# Fitting a minibinder to a bacterial lysozyme

The target is a lysozyme from Sphingomonadales bacteria, possibly a single domain of the full protein.

Target sequence: MIWTQAECDARFDRDIVRYVEEVAAALGDAPTTRDQFDALVSYHYNTGAIGRATLTRLHKAGRFAEAQAEVGKWIYNDGRPMDGLRIRRNDEAALYGLI

The binder is a helical protein of 87 residues, starting from this sequence: MSIEEQIKILEEVLDFLDNKSDNYTKEEIYSIVLNKVEGMREEPIFKEFFEELEKGKKFKQASAVRSIYIAISRVILRYLREELANQ

Predicted structure:
């Protein structure tokens, strides 16, 4: 069975809710700005790795500049845009760095 | 309520969440979004929206809650726009 583009887009849109919830669960109570959260969702949507990533541990430890560097490594390799989360394709590391 | 009216309400929800919600607490975000969508509580396509509103309350941070509500809003908006285009 071949999915139409609209069906594929709708399926990915539903999956994004799950990825957002997975990021929220992984961060727990760690203080996280809107921009940091959106960058981490973009990261997780593209890698699946929020639960094991070095950047997650650094973020939860409050080591935000180091976490930003880890996000930047991924973004240089052309991260995928996330329409529902206000993430611009080329700016996720910069977004993470905003307070 | 018509598909067009439902779309307009979700567009207003997304405008709030994307552009106007940054200094609000998670409780305020919940209340504002709920007030905007309350008239759609009996619409079947919004069942998942109200479920996500309530699930979002378990998360402690406004950034998480905002992102969850944006995500479900965009999912439903896409479905509504596709339904409208197929009329």
């Amino acid at each position: 069975m071949i999915w139409t583009q609209a069906e594929c887009d709708a399926r990915f849109d539903r999956d994004i809710v799950r990825y957002v919830e997975e990021v929220a669960a992984a961060l727990g109570d760690a203080p996280t700005t809107r921009d940091q959260f959106d960058a981490l969702v973009s990261y997780h949507y593209n890698t699946g790795a929020i639960g094991r990533a070095t950047l997650t541990r650094l973020h939860k430890a409050g080591r935000f500049a180091e976490a930003q560097a880890e996000v930047g490594k991924w973004i240089y390799n052309d991260g995928r845009p996330m329409d529902g989360l206000r993430i611009r394709r080329n700016d996720e590391a910069a977004l993470y760095g905003l307070i | 309520m018509s598909i067009e009216e439902q779309i307009k309400i979700l567009e207003e929800v997304l405008d709030f969440l994307d552009n106007k919600s940054d200094n609000y607490t998670k409780e305020e975000i919940y209340s504002i979004v709920l007030n905007k969508v309350e008239g759609m509580r009996e619409e079947p396509i919004f069942k998942e929206f109200f479920e996500e509103l309530e699930k979002g309350k378990k998360f402690k941070q406004a950034s998480a809650v905002r992102s969850i509500y944006i995500a479900i809003s965009r999912v439903i908006l896409r479905y509504l726009r596709e339904e409208l285009a197929n009329q």

The site on the target follows a helix from Asp9 to Ala24, continues through a loop from Gly28 to Thr33, and ends on a helix bearing Arg34, Phe37 and Asp38. The binder lays its fourth helix across this surface.

All structures and effects here come from computational prediction, and no binding has been measured. Every swap is in the binder, and each mutant is compared with the best design so far, called the reference.

## 1. Arg74 to Asn

Arg74, on helix 4, has no steady contact with the target. Swapping it for Asn is predicted to be neutral, so the starting design remains the reference. Asn makes no lasting contact either, which suggests there is little to lose here.

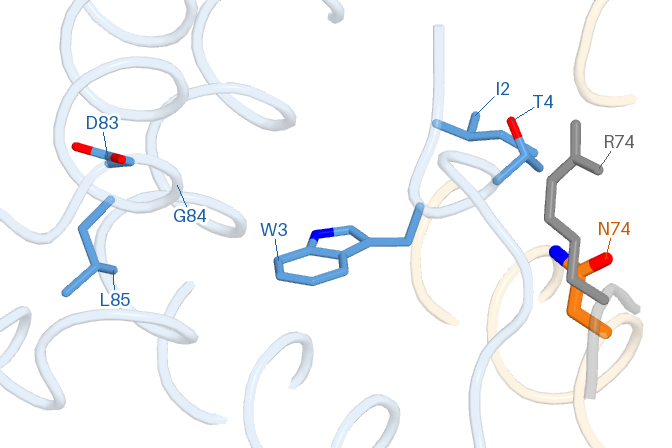
Arg74 to Asn, with the old side chain in gray, the new one in orange, and target residues including Trp3 and Asp83 in blue. Here and below, any dashes link polar atoms that lie close in one sampled model; a bond that most other predictions lack is treated as absent in the text.

## 2. Asp22 to Arg and Glu52 to Ile

Asp22, in a loop, forms a salt bridge with the target's Arg34. Glu52, on helix 3, rests against target Val17, near the like-charged Glu21. The mutant scores level with the reference and is set aside. The bridge disappears, and Ile52 only grazes Val17. Relief of charge repulsion may offset the lost bridge, or both may matter little.

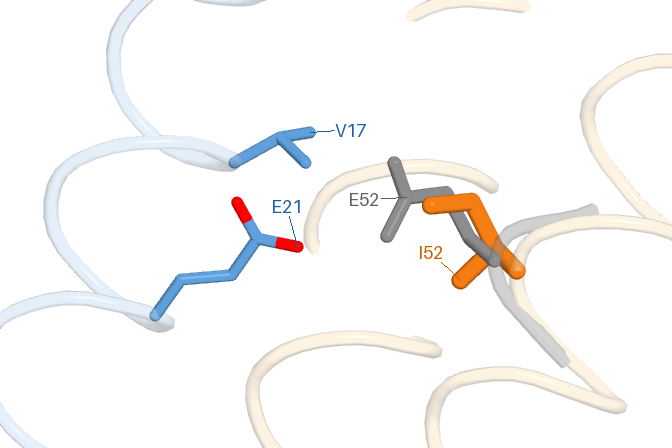
Glu52 to Ile, beside target Val17 and Glu21.

## 3. Ile68 to Arg and Arg74 to Ser

Ile68, on helix 4, sits against the target's Val20 and Glu21, while Arg74 has no steady partner. The pair is predicted to be strongly deleterious and is dropped. The binder can no longer be placed reliably on the target. Forcing a long, charged side chain into a packed spot at 68 is a plausible cause, though neither swap is tested alone.

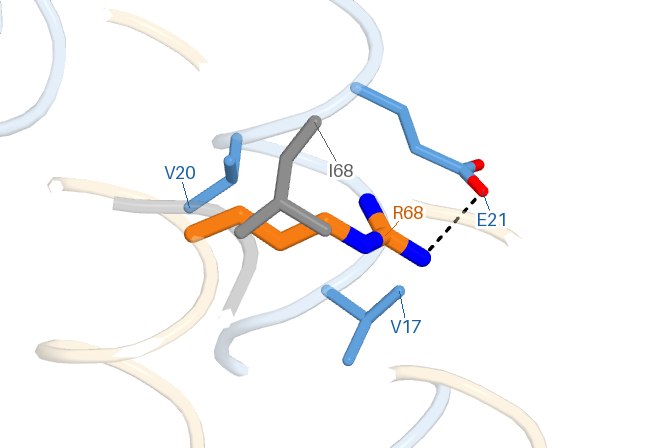
Ile68 to Arg, with target Val17, Val20 and Glu21.

## 4. Arg66 to Trp

Arg66, on helix 4, lies against the target's Arg34 despite their shared positive charge. Trp is predicted to be harmless but no better, and the reference stays. The ring keeps the contact without the repulsion, while binder Ser67 loses its hydrogen bond to target Asp38, perhaps cancelling any benefit.

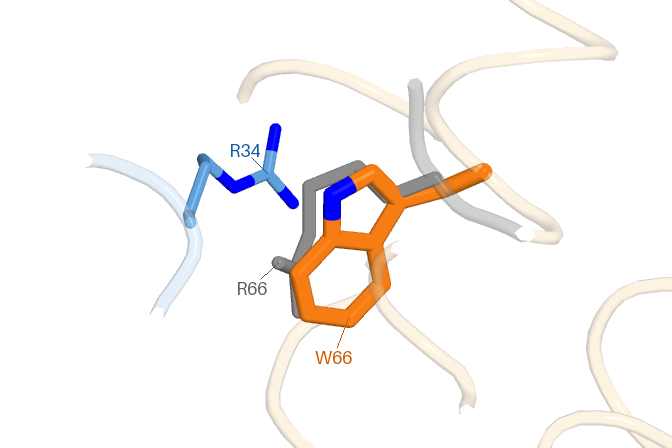
Arg66 to Trp, next to target Arg34.

## 5. Glu52 to Gln and Lys60 to Arg

Glu52 touches the target's Val17, and Lys60, in the loop before helix 4, touches its Asp29. By the score this mutant is equivalent to the reference, which stands. Gln52 only brushes target Val17 and Glu21, and Arg60 gains a salt bridge to Asp29. Binder Gln61 and Ser63, however, lose hydrogen bonds to the backbone of target Thr32, so gains and losses may balance.

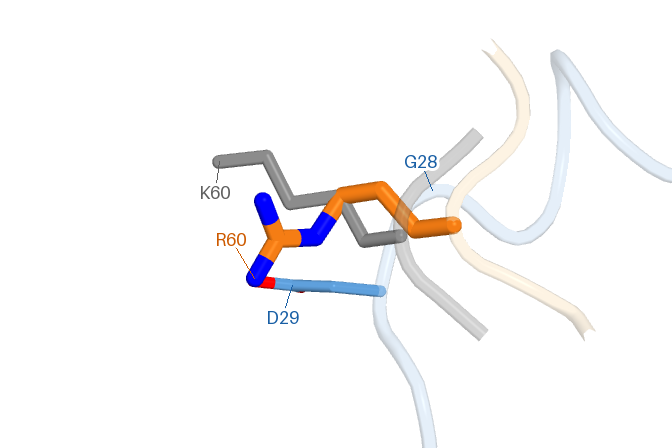
Lys60 to Arg, beside target Gly28 and Asp29.

## 6. Arg78 to Lys

Arg78, further along helix 4, forms a salt bridge with the target's Asp13. The Lys mutant is predicted to bind about as well and is not kept. Lys preserves both the charge and the bridge, which probably explains the tie.

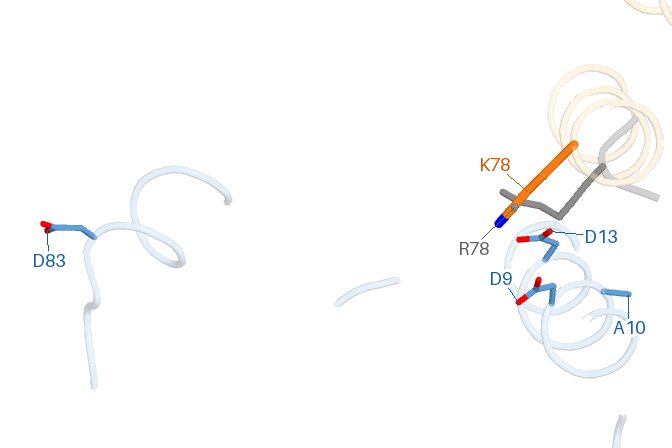
Arg78 to Lys, with target Asp9, Ala10, Asp13 and Asp83.

## 7. Ile70 to Arg

Ile70, on helix 4, makes only glancing contact with the target's Arg34. Arg here is predicted to be harmful and is discarded. No dependable binding arrangement emerges, so contacts cannot explain the result. The new charge might repel Arg34, or the binder might need Ile for its own packing.

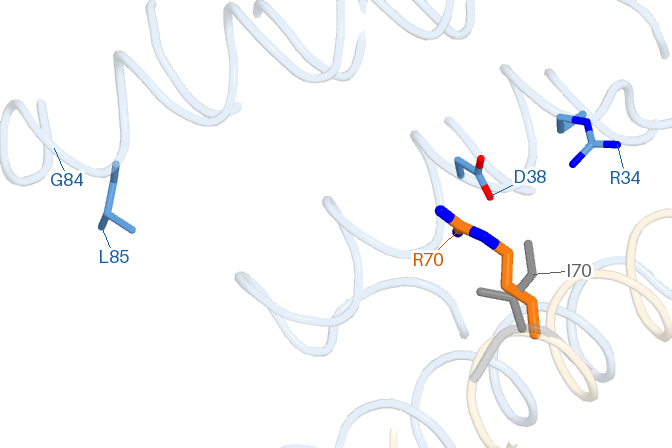
Ile70 to Arg, with target Arg34, Asp38, Gly84 and Leu85.

## 8. Asp18 to Gln

Asp18, on helix 1, uses its backbone to hydrogen bond with the target's Arg34. The Gln mutant scores above the reference and takes its place. That backbone bond persists, binder Leu17 loses a similar one, and binder Gln61 gains a hydrogen bond to target Thr32. Gln18 adds no contact of its own, so the benefit may be indirect.

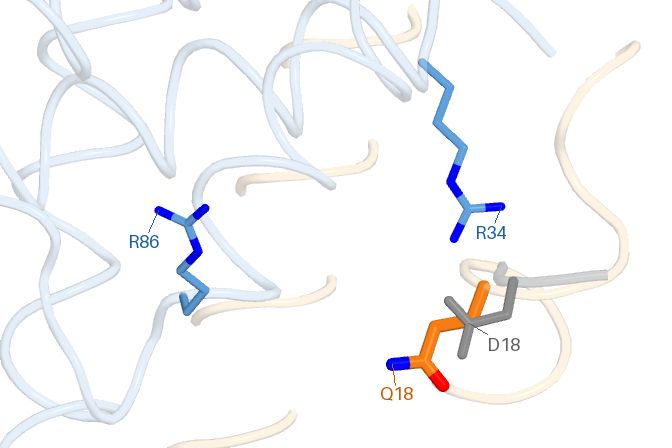
Asp18 to Gln, with target Arg34 and Arg86.

## 9. Ser63 to Val

Ser63, near the start of helix 4, hydrogen bonds to the backbone of the target's Thr32 and touches its Phe37. Val is predicted to be highly beneficial, and this mutant becomes the reference. Val gives up the hydrogen bond and nestles against target Arg34 and Phe37, while binder Leu17 regains its bond to Arg34. A branched, nonpolar side chain likely suits the aromatic ring and the arginine's carbon stem better than a hydroxyl does.

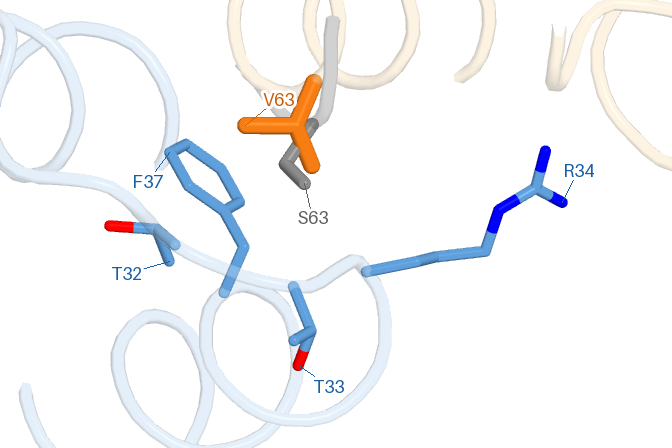
Ser63 to Val, among target Thr32, Thr33, Arg34 and Phe37.

## 10. Phe59 to Tyr

Phe59, in the loop before helix 4, covers the target's Glu21, Ala24 and Ala25. Tyr is predicted to be neutral and is not adopted. It covers the same residues, suggesting that the ring does the work and the hydroxyl adds little.

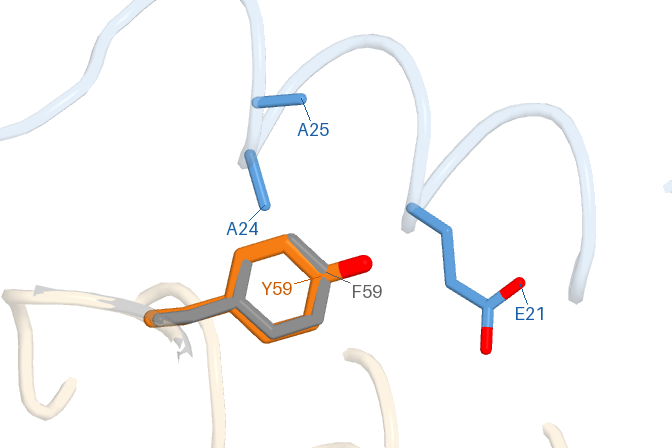
Phe59 to Tyr, with target Glu21, Ala24 and Ala25.

## 11. Lys60 to Leu

Lys60 leans on Gly28 and Asp29 in the target's loop. With Leu, the design scores about the same, leaving the reference unchanged. Leu makes the same contacts without a charge. Together with the earlier Arg mutant, this suggests that pairing with Asp29's charge is optional.

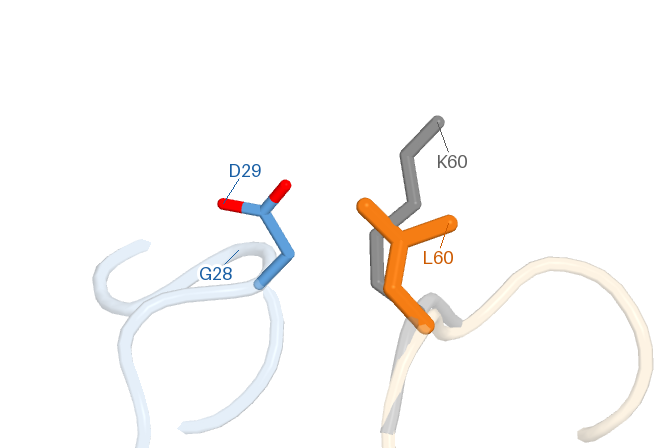
Lys60 to Leu, beside target Gly28 and Asp29.

## 12. Ile68 to Leu and Val75 to Lys

On helix 4, Ile68 contacts the target's Val20 and Glu21, and Val75 its Asp13 and Arg14. The double mutant is predicted to bind better, and both swaps enter the reference. Leu68 retains only Glu21 and Lys75 only Arg14, while binder Arg78 now also rests against Asp13. These contacts do not readily explain the gain. Lys may complement nearby acidic residues, but neither swap can be credited alone.

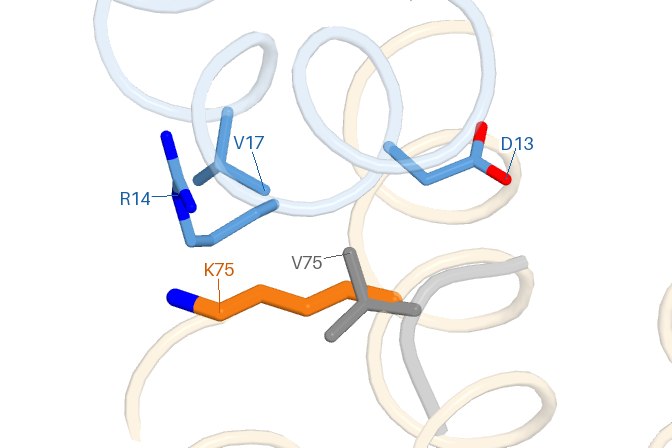
Val75 to Lys, with target Asp13, Arg14 and Val17.

## 13. Ala71 to Met

Ala71, on helix 4, presents its methyl group to the target's Val17. Met is predicted to be neither helpful nor harmful, so Ala stays. The longer chain reaches target Trp3, Ile16 and Val20 instead, apparently exchanging one nonpolar fit for another of similar worth.

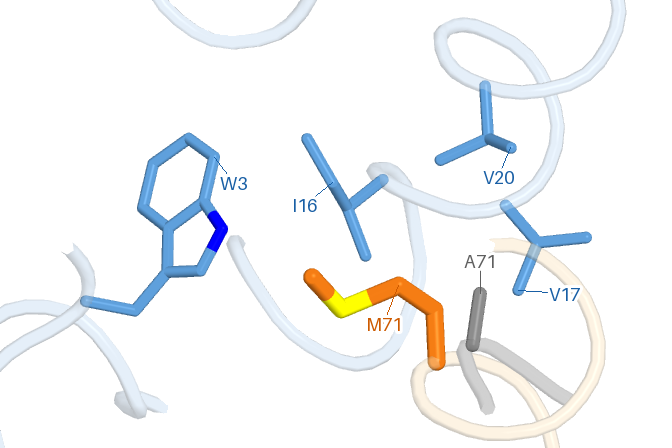
Ala71 to Met, among target Trp3, Ile16, Val17 and Val20.

## 14. Ser67 to Leu

Ser67, on helix 4, sits against the target's Phe37. The Leu mutant is inferior by the score and is dropped. Leu touches target Trp3, Val20, Phe37 and Val41, yet binder Leu17 loses its backbone bond to target Arg34. The extra bulk may shift the binder enough to outweigh the added packing.

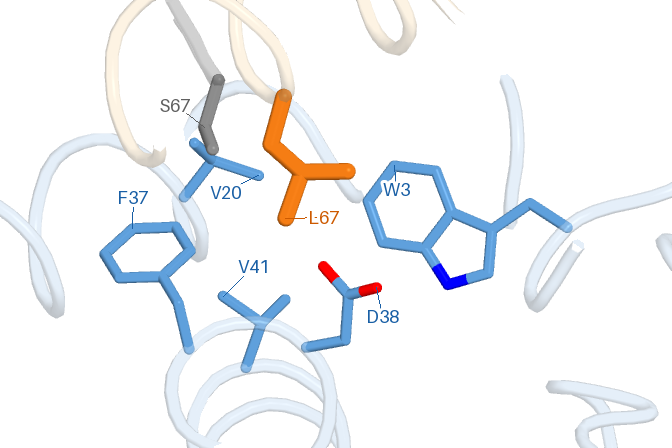
Ser67 to Leu, among target Trp3, Val20, Phe37, Asp38 and Val41.

## 15. Asp22 to Asn

Asp22 pairs its negative charge with the target's Arg34. Its uncharged relative Asn scores on a par with the reference and is not carried forward. A hydrogen bond replaces the salt bridge. As with Arg at this position, the result suggests that the bridge is dispensable.

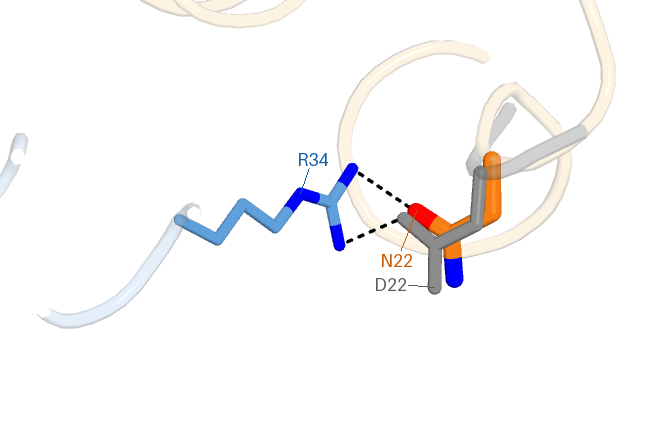
Asp22 to Asn, next to target Arg34.

## 16. Gln61 to Trp

Gln61, in the loop before helix 4, hydrogen bonds to the backbone of the target's Gly28, Ala30 and Thr32 and touches its Asp29. Trp is predicted to be very harmful and is rejected. It lies along target Asp29, Ala30 and Pro31 and bonds to the backbone of the first two, but the bonds to Gly28 and Thr32 vanish. Gln's slim amide can both donate and accept hydrogen bonds, which probably fits this loop in a way the bulky ring cannot.

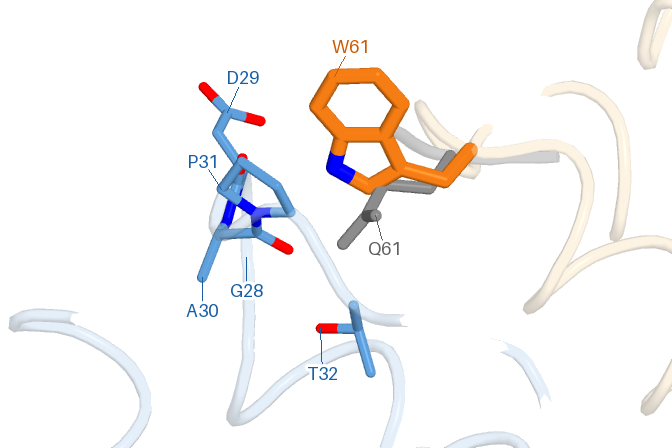
Gln61 to Trp, along the target loop from Gly28 to Thr32.

## 17. Ser21 to Asp and Ala64 to Asp

Ser21, in a loop, just reaches the target's Arg34, while Ala64, on helix 4, tucks against its Ala24 and Phe37. This mutant scores below the reference and is not kept. Asp21 remains marginal, Asp64 loses Phe37, and binder Gln18 and Gln61 lose hydrogen bonds to target Arg34 and Thr32, respectively. A charge in the snug, nonpolar spot at 64 is the likelier cause, though the swaps are not separated.

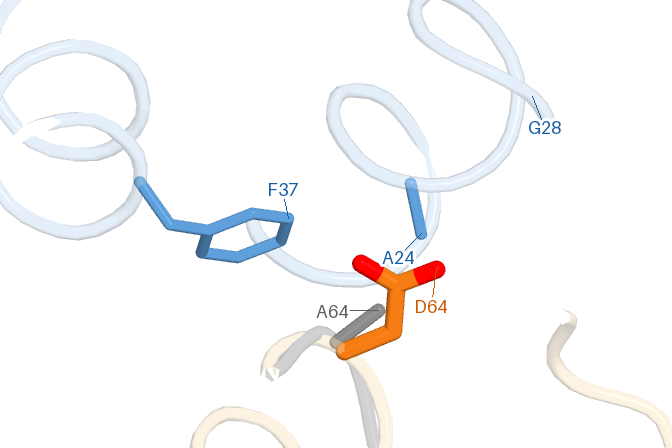
Ala64 to Asp, with target Ala24, Gly28 and Phe37.

## 18. Arg78 to Leu

Arg78 now lies against the target's Ala10 and Asp13, forming a salt bridge with the latter. Leu is predicted to be neutral, and the reference holds. It loses the bridge but contacts target Ala10 and Arg14, and binder Tyr79 also meets Arg14. Packing may substitute for the charge pair.

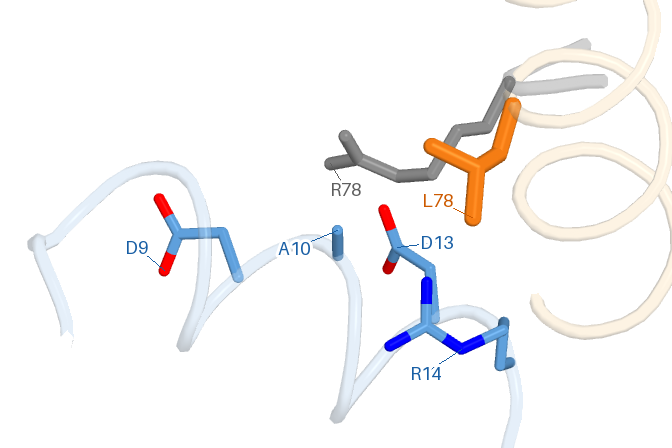
Arg78 to Leu, with target Asp9, Ala10, Asp13 and Arg14.

## 19. Glu52 to Pro and Lys75 to Arg

Glu52 touches the target's Val17, and Lys75 its Arg14. The mutant is predicted to bind far worse and is discarded. Its position on the target is too uncertain to assign contacts. Proline lacks the backbone hydrogen that helices rely on and may disrupt helix 3, where Ile and Gln appear tolerated, although a role for Arg75 cannot be excluded.

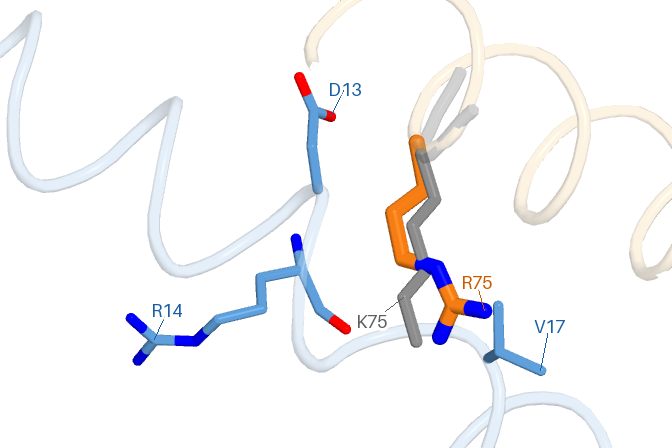
Lys75 to Arg, overlaid on the reference's pose, with target Asp13, Arg14 and Val17.

## What this target wants from a binder

The best design is mutant 12, which carries Asp18 to Gln, Ser63 to Val, Ile68 to Leu and Val75 to Lys. It scores far above the start, and its interface is predicted with confidence.

Final sequence: MSIEEQIKILEEVLDFLQNKSDNYTKEEIYSIVLNKVEGMREEPIFKEFFEELEKGKKFKQAVAVRSLYIAISRKILRYLREELANQ

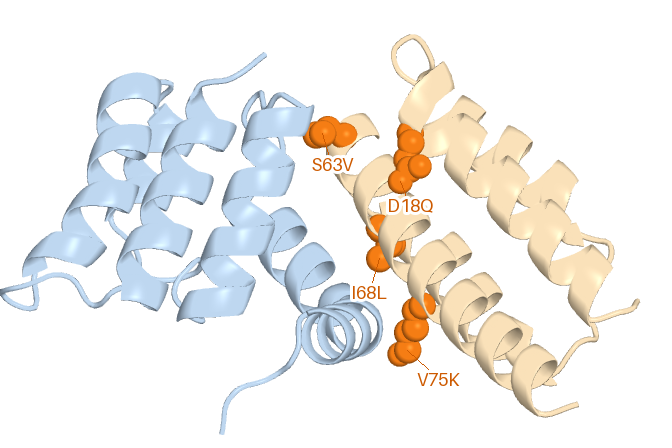
The final complex, with the target in pale blue, the binder in pale orange, and side chains that differ from the start as orange spheres.

Helix 4 and the loop before it carry most of the interface. The predictions favor Gln at binder position 61 to bond with the target's loop backbone, and compact side chains around the target's Phe37: Val at 63, Ala at 64 and Ser at 67. They also favor Leu at 68 together with Lys at 75 along the target's helix, and Gln at 18 near its Arg34.

Binder positions 22, 60, 66, 71, 74 and 78 appear more permissive, and either Phe or Tyr serves at 59. Individual salt bridges seem to count for little, and extra contacts do not guarantee better predicted binding.

The predictions argue against bulk at 61 and 67 and against Arg at 70. With less certainty, because these swaps come in pairs, they also disfavor Asp at 64, Arg at 68 and Pro at 52.